Scientist: What are the two sequences?

Colleague: The target is a Paenibacillus protein containing a transcription elongation factor GreA/GreB C-terminal domain.

Scientist: Then this is our target: MNPSFGRGARTQLINQLLYFDEQSSAFLDDFCPQQGKERVNLEKFIEQYTAVLERLLAQDEVQFMQSLYSKVLIGSSVKVKYDDDGLEETFTIVFPTLTAPDKNYVSFLSPMGRQLLLATSGAVLTIEIPAGSFTVTIEEVKYACSGEFTKTG

And this is the starting minibinder, 88 residues long: DEEEREERRRLVRRILRRAYIDFFFTGYPDENGELSEEGRKIFRKNRDYILEEFLDGFQELLEIGPEVVSRRNLEVFFEALEMLLRIR

Here is the predicted structure of the unmutated complex.
């Protein structure tokens, strides 16, 4: 395990935590400005995510590195296997400004990204989308260092 | 035969799945299917790619044909396409 990689990943996740602590309201003003149930749900979702980050960042380096290979975070690469047809795809979970559908970079706010976030490698999930649902198995998780945010106005 | 039909049904499900994943890659719509201005900016940046993927999916459904592609399959795909086209 490369120690420089671990420090880089830890720094990104610390920056995510600080960003959400300081800017979560402004972030939601940009991406979910309407007051209502959905905004409240996203606030709670972000709080859940930051609580997990705090626990991960409190771990020693060995445990922290293990967590990067087991838990889906903003910045993780996630290989899933669709149980229906056995196909595999890899998604990278990113902040909304870094989405790139041609590269399978999905926002953590998207239905796919939101449902993968915080899942554990080996988990079987039922993913819901507007047209229905499908079952995936999380085959592999790794931190792809794609967890930076972009300050846009 | 039945094995060939089931394989084509899997292809239909794959096409529908990809269409919805592509639609929701760019942002998160609210309860009414509306994106924020920031979400619209991200969608517009990726619009041509997403629309091209949807059109390719539609072409594939037409080629598979009505003996496998059910009316419900088309309604689901059309609903997603309508939502996509409403986003400006």
């Amino acid at each position: 395990m490369n120690p420089s990689f671990g420090r880089g990943a830890r720094t990104q996740l610390i920056n995510q935590l600080l960003y959400f602590d300081e800017q979560s309201s402004a972030f939601l003003d940009d991406f979910c400005p309407q007051q209502g149930k959905e905004r409240v749900n996203l606030e709670k979702f972000i709080e859940q995510y930051t609580a997990v980050l705090e626990r991960l960042l409190a771990q020693d380096e060995v445990q922290f590195m293990q967590s990067l290979y087991s838990k889906v975070l903003i910045g993780s690469s996630v290989k899933v296997k669709y149980d229906d047809d056995g196909l595999e795809e890899t998604f990278t979970i990113v902040f909304p400004t870094l989405t790139a559908p041609d590269k399978n970079y999905v926002s953590f706010l998207s239905p796919m990204g939101r449902q993968l976030l915080l899942a554990t490698s080996g988990a079987v999930l039922t993913i819901e989308i507007p047209a229905g649902s499908f079952t995936v198995t999380i085959e592999e998780v790794k931190y792809a260092c794609s967890g930076e945010f972009t300050k846009t106005g | 035969d039945e094995e060939e039909r089931e394989e084509r049904r899997r292809l239909v499900r794959r096409i529908l799945r990809r269409a919805y994943i592509d639609f929701f890659f760019t942002g998160y719509p609210d309860e009414n299917g509306e994106l924020s201005e920031e979400g619209r900016k991200i969608f517009r940046k990726n619009r041509d790619y997403i629309l091209e993927e949807f059109l390719d999916g539609f072409q594939e459904l037409l080629e598979i044909g009505p003996e496998v592609v059910s009316r419900r399959n088309l309604e689901v795909f059309f609903e997603a396409l309508e939502m996509l086209l409403r986003i400006r």

Where do they meet?

Colleague: The binder's first helix runs from the target's acidic D84 and D85 across a hydrophobic surface including Y82, F91, I129 and F134. Its second helix covers target F31 and P101. Every verdict on binding comes from a predicted interface, so structures and outcomes alike are computed, not measured.

Scientist: What does D22A/G39L do? Binder D22 grazes target P101, and G39 has no stable contact.

Colleague: Predicted affinity is about unchanged, so the start remains the running best. A22 makes no steady contact, and L39 reaches target F31. Binder F25 also trades contacts, which may offset any gain.

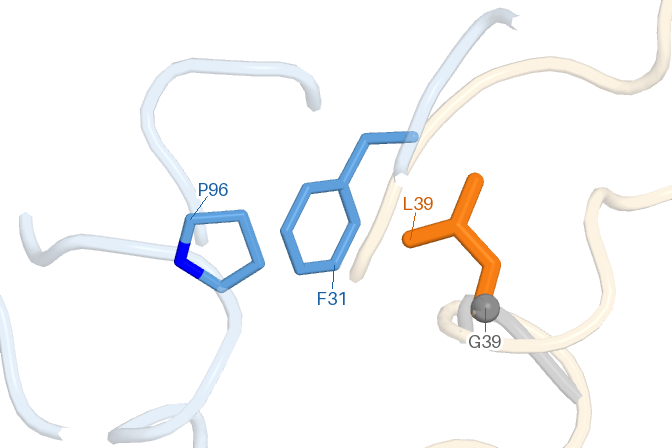
G39L is shown beside target F31 and P96, with the old side chain gray, the new one orange and target residues blue. The close-ups each come from a single predicted structure, whose polar contacts are dashed; a bond that most other predictions lack is treated as absent in the text.

Scientist: And K41H/Y49K? Binder K41 has no steady partner, while Y49 rests on target P101 and D102.

Colleague: The calculation strongly disfavors it. No reliable pose emerges, so losing a ring against proline is only a possible explanation.

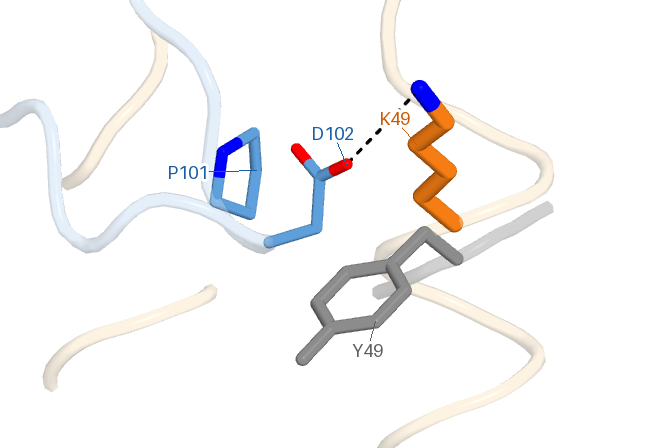
Y49K is shown with target P101 and D102.

Scientist: What about D22A/I50L? Both old residues meet target P101, D22 only faintly.

Colleague: The calculation has no real preference. L50 keeps that contact and A22 drops it, suggesting that either branched hydrophobic residue serves at 50.

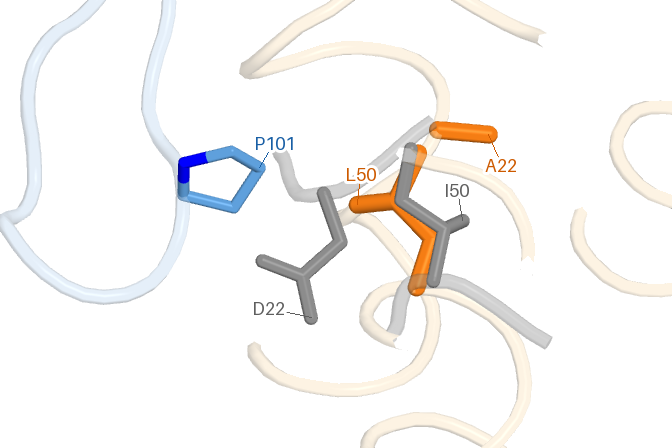
I50L and D22A are shown with target P101.

Scientist: Take Y28Q/Y49E. Binder Y28 lies against target L109, and Y49 against P101 and D102.

Colleague: Predicted affinity decreases. Q28 keeps L109 and hydrogen-bonds to target R114, but E49 loses P101 and puts negative charge beside D102. Repulsion and lost packing plausibly contribute.

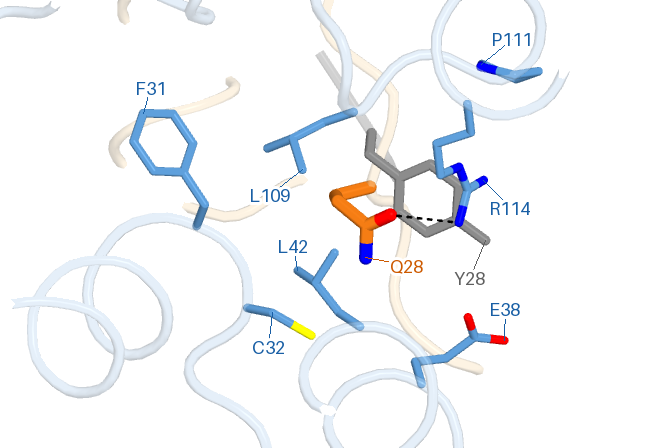
Y28Q is shown with target residues including L109, P111 and R114.

Scientist: How about F25S/Y49F? Binder F25 contacts target F91, P101, N104 and V106, and Y49 again covers P101 and D102.

Colleague: The calculation favors it, and it becomes the running best. S25 touches V106 and makes a backbone-to-backbone hydrogen bond with target S107. F49 keeps both partners, and binder T26 gains target T99. A smaller residue at 25 may let the backbone settle closer, though neither swap is isolated.

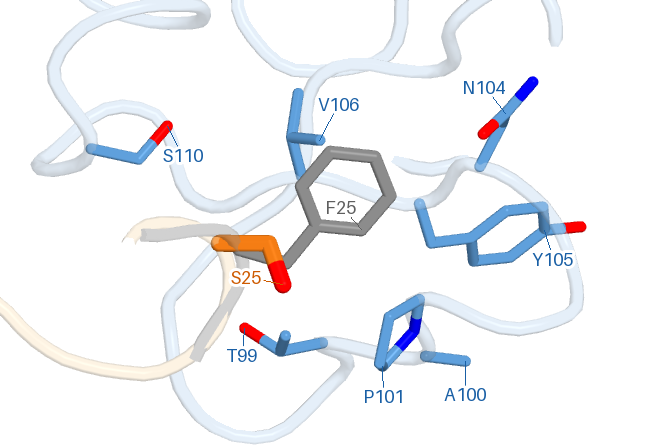
F25S is shown with target residues including P101, N104 and V106.

Scientist: From there, L16F/R17E? Binder L16 brushes target A131, while R17 lies on Y82 and F134 and forms a salt bridge with D85.

Colleague: This variant is disfavored by the calculation. F16 finds no steady partner. E17 keeps only F134 and sits near target D84, so the acidic loop probably repels it.

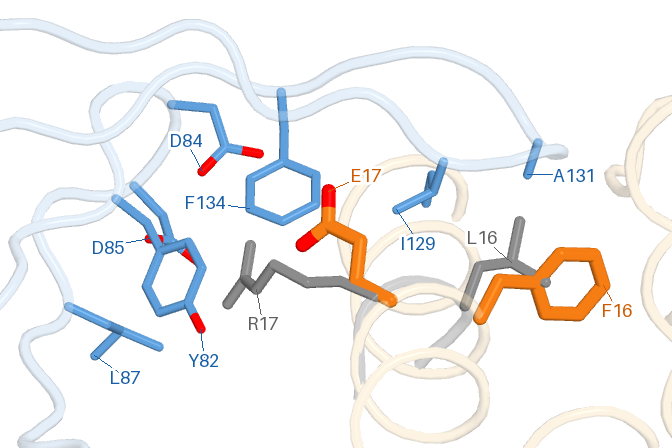
R17E and L16F are shown with target residues including D84, D85, A131 and F134.

Scientist: And R13A/Y28G? Binder R13 pairs with target D84, and Y28 now meets L109 and hydrogen-bonds to R114.

Colleague: Predicted affinity decreases sharply. There is no trustworthy pose to inspect, but removing a salt bridge and a large loop side chain together may cost too much.

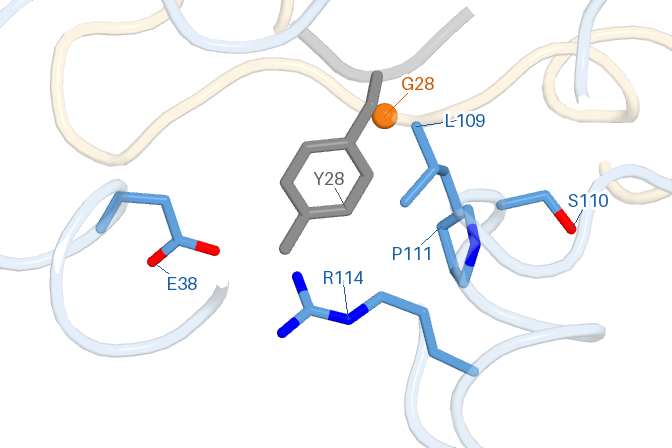
Y28G is shown with target residues including L109, P111 and R114.

Scientist: What of F24Y/E38N? Binder F24 touches target P111 and P130. Binder E38 touches target F31 and the like-charged D30.

Colleague: Predicted affinity holds about level. Y24 keeps both prolines, and N38 adds a hydrogen bond to the backbone of target D30. Lost contacts at binder S25 and Y28 may cancel the benefit.

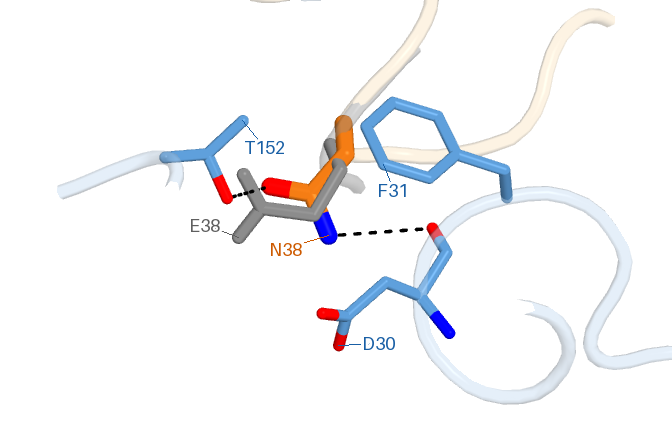
Binder E38N is shown with target D30, F31 and T152.

Scientist: Consider R14F/I42M. Binder R14 pairs with target D85 and touches L87, while I42 sits among F31, P96, T97 and T99.

Colleague: The calculation disfavors the pair. F14 retains L87 without the salt bridge, and M42 retains only P96 and T97. Either loss could matter.

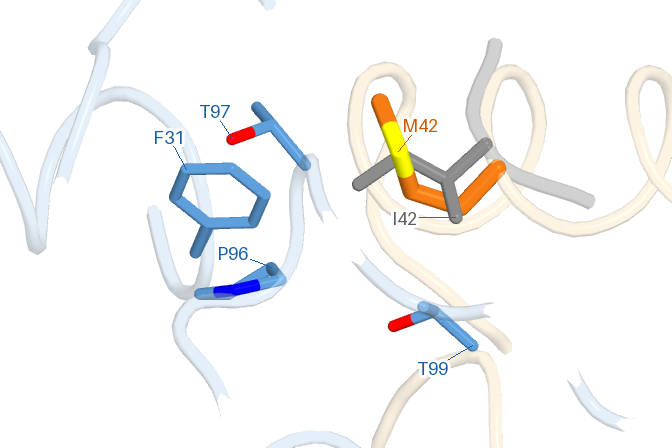
I42M is shown with target F31, P96, T97 and T99.

Scientist: What about D30S/E31Q in the binder's loop? The old residues skim target Q34 and E38, respectively.

Colleague: There is little change in predicted affinity. Both new residues merely graze target E38, so these charges seem to contribute little.

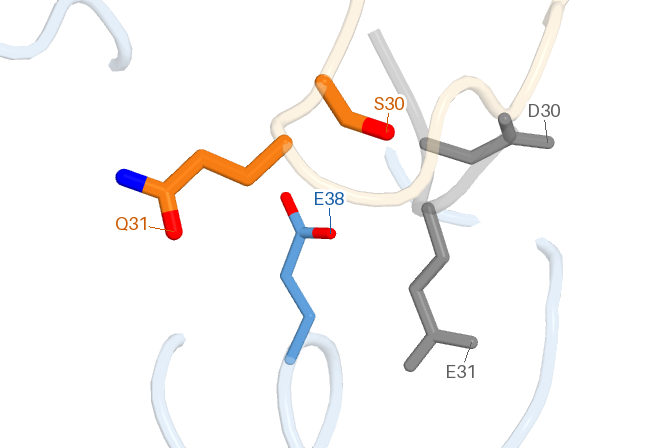
Binder E31Q and D30S are shown with target E38, the old binder overlaid on the new pose.

Scientist: And D22P/F24L? Binder D22 is in marginal contact with target P101, and F24 rests on P111 and P130.

Colleague: Predicted affinity increases, making this the running best. P22 still only grazes P101. L24 contacts target P111 and I129, and its backbone hydrogen-bonds to S110 and M112. The binder's S25 backbone also gains S110, although R18 loses its salt bridge to target E89. The swaps may reseat the helix for better backbone pairing, but neither can take sole credit.

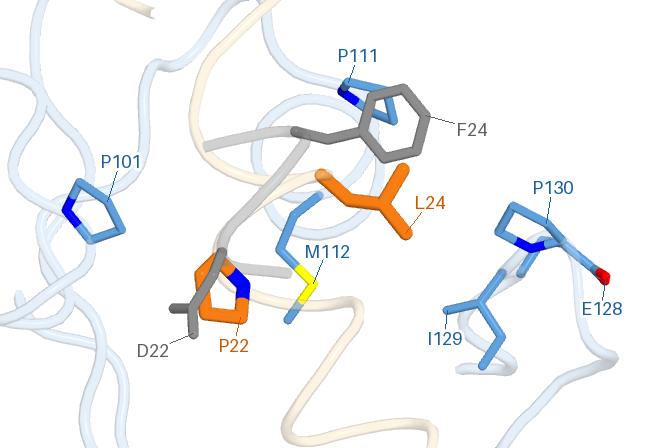
F24L and D22P are shown with target residues including P101, P111, M112 and I129.

Scientist: On that design, K45R/F49W? Binder K45 skims target T97, and F49 covers P101 and D102.

Colleague: It is heavily disfavored by the calculation. W49 keeps both partners, R45 brushes target T99, and binder R14 loses its salt bridge to D85. The local contacts don't explain so large a drop.

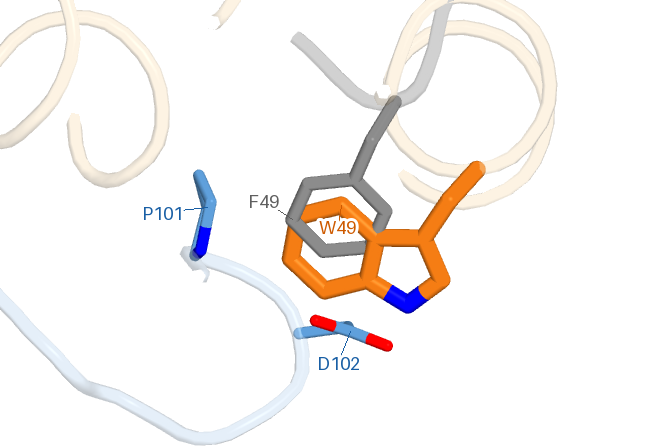
F49W is shown with target P101 and D102.

Scientist: How does R17W/K45H fare? Binder R17 engages target Y82, F134 and D85, while K45 hardly reaches T97.

Colleague: Predicted affinity decreases greatly. W17 lies against target Y82, I129 and F134 but cannot form the salt bridge, and H45 has no stable contact. Binder Y20 and I21 each lose a partner, so both bulk and lost charge may hurt.

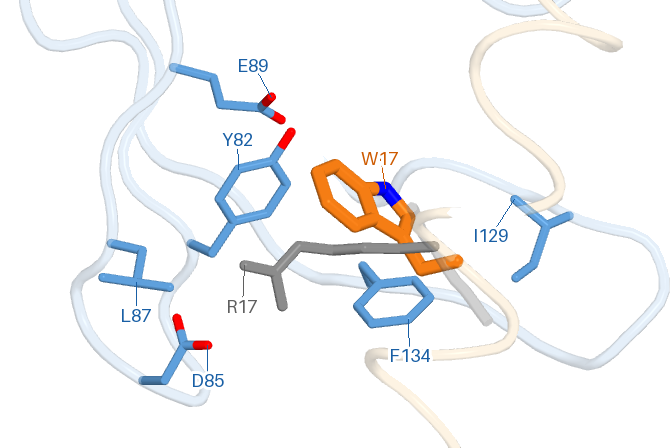
R17W is shown with target residues including Y82, D85, I129 and F134.

Scientist: And R13A/I21V? Binder R13 bridges to target D84, and I21 nestles against Y82, F91 and F134.

Colleague: The calculation disfavors it. A13 scarcely reaches D84, and the shorter V21 loses Y82. Binder R17 picks up a salt bridge to D84, apparently too little to compensate.

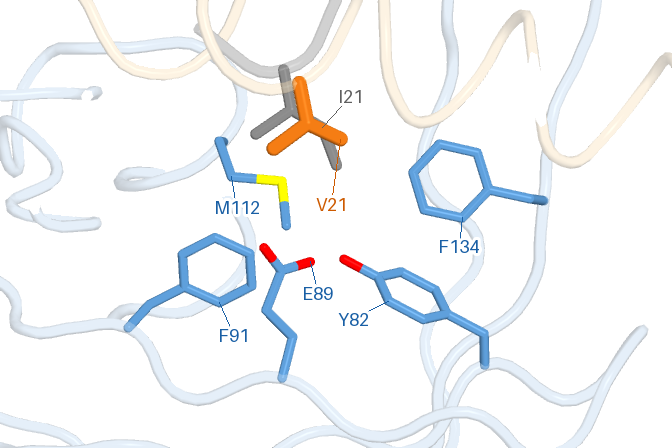
I21V is shown with target residues including Y82, F91 and F134.

Scientist: What about Y20W/L24Y? Binder Y20 spans target I129, P130 and A131, and L24 touches P111 and I129 alongside its backbone bonds.

Colleague: Predicted affinity stays much the same. W20 covers the same stretch, while Y24 keeps the backbone bonds and adds P130. Those bonds evidently don't require leucine.

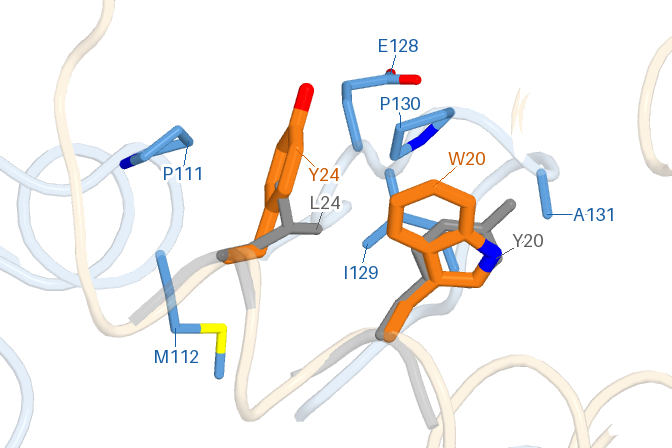
L24Y and Y20W are shown with target residues including P111, I129, P130 and A131.

Scientist: And Y20V/I21L? Binder Y20 covers that same target loop, and I21 meets Y82, F91 and F134.

Colleague: Here predicted affinity decreases. V20 only skims I129 and A131, and L21 keeps F91 but exchanges Y82 and F134 for target M112. Reach at 20, shape at 21, or both probably matter.

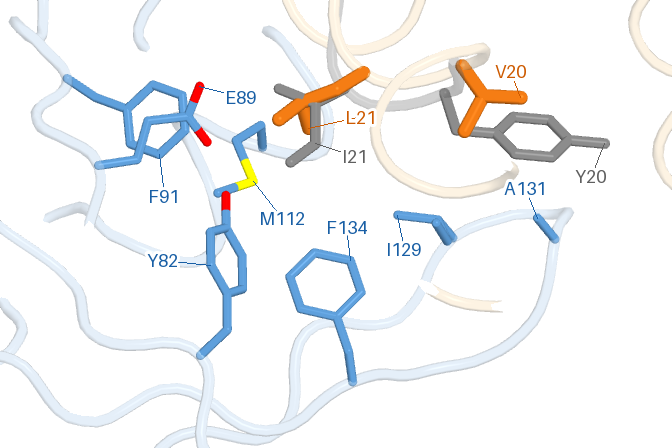
I21L and Y20V are shown with target residues including Y82, F91, M112 and I129.

Scientist: Take R17V/I42Y. Binder R17 holds target Y82, F134 and D85, and I42 touches F31, P96 and T99.

Colleague: The calculation disfavors it by a wide margin. The pose is too uncertain to read. Valine cannot supply the salt bridge, and tyrosine may crowd its site.

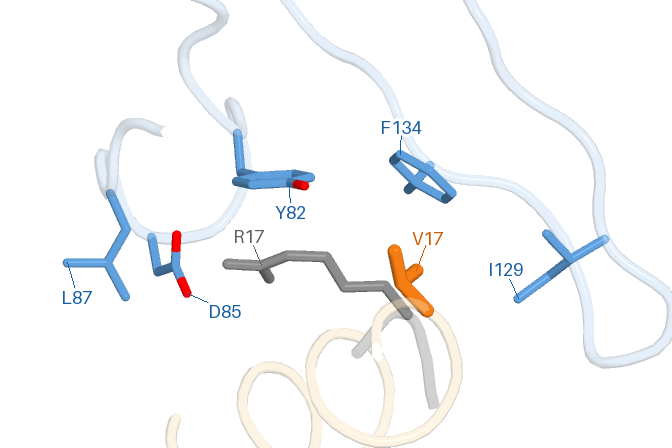
R17V is shown with target residues including Y82, D85 and F134.

Scientist: What does R10E/R17G do? Binder R10 lies along target D84 and D85, hydrogen-bonding to the D84 backbone, and R17 has the same partners as before.

Colleague: It brings a large decrease in predicted affinity. Both new residues make only glancing contact, and binder R13 loses its salt bridge, although R18 gains one with D85. Stripping positive charge from beside the acidic loop is a likely cause.

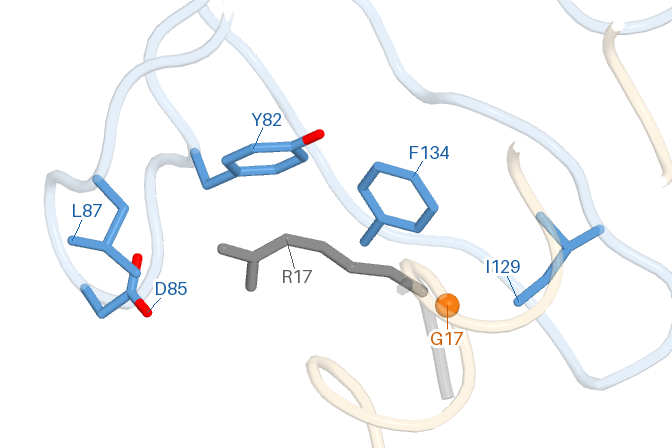
R17G is shown with target residues including Y82, D85, I129 and F134.

Scientist: Which design comes out best overall?

Colleague: The one carrying D22P/F24L/F25S/Y49F, with a confidently modelled interface and higher predicted affinity than the start: DEEEREERRRLVRRILRRAYIPFLSTGYPDENGELSEEGRKIFRKNRDFILEEFLDGFQELLEIGPEVVSRRNLEVFFEALEMLLRIR

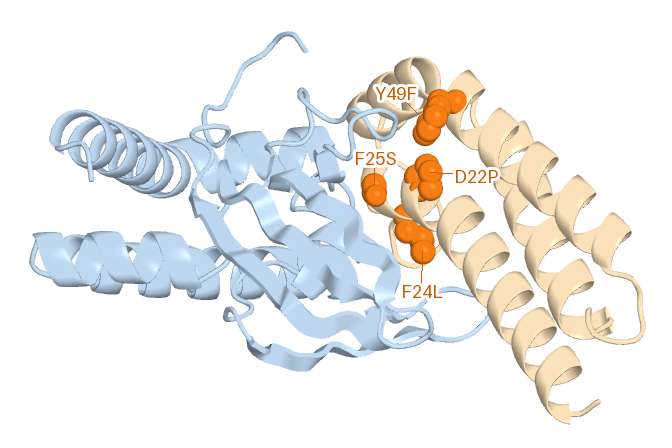
The final complex is shown with the target pale blue, the binder pale orange and the changed side chains as orange spheres.

Scientist: So what does this target want from a binder?

Colleague: The predictions favor arginines at binder 10, 13, 14 and especially 17, facing target D84 and D85. On the hydrophobic surfaces, they favor an aromatic ring at 20, isoleucines at 21 and 42, tyrosine at 28, and phenylalanine at 49 against target P101. They also favor P22, L24 and a small S25 together, with the backbone hydrogen-bonded to target S107, S110 and M112, though 24 tolerates tyrosine.

They disfavor variants that bring acids to the acidic loop, replace R17, shrink 20 or 28, reshape 21 or 42, or put a charge or tryptophan at 49. Because the swaps all come in pairs, each single-position preference remains an inference.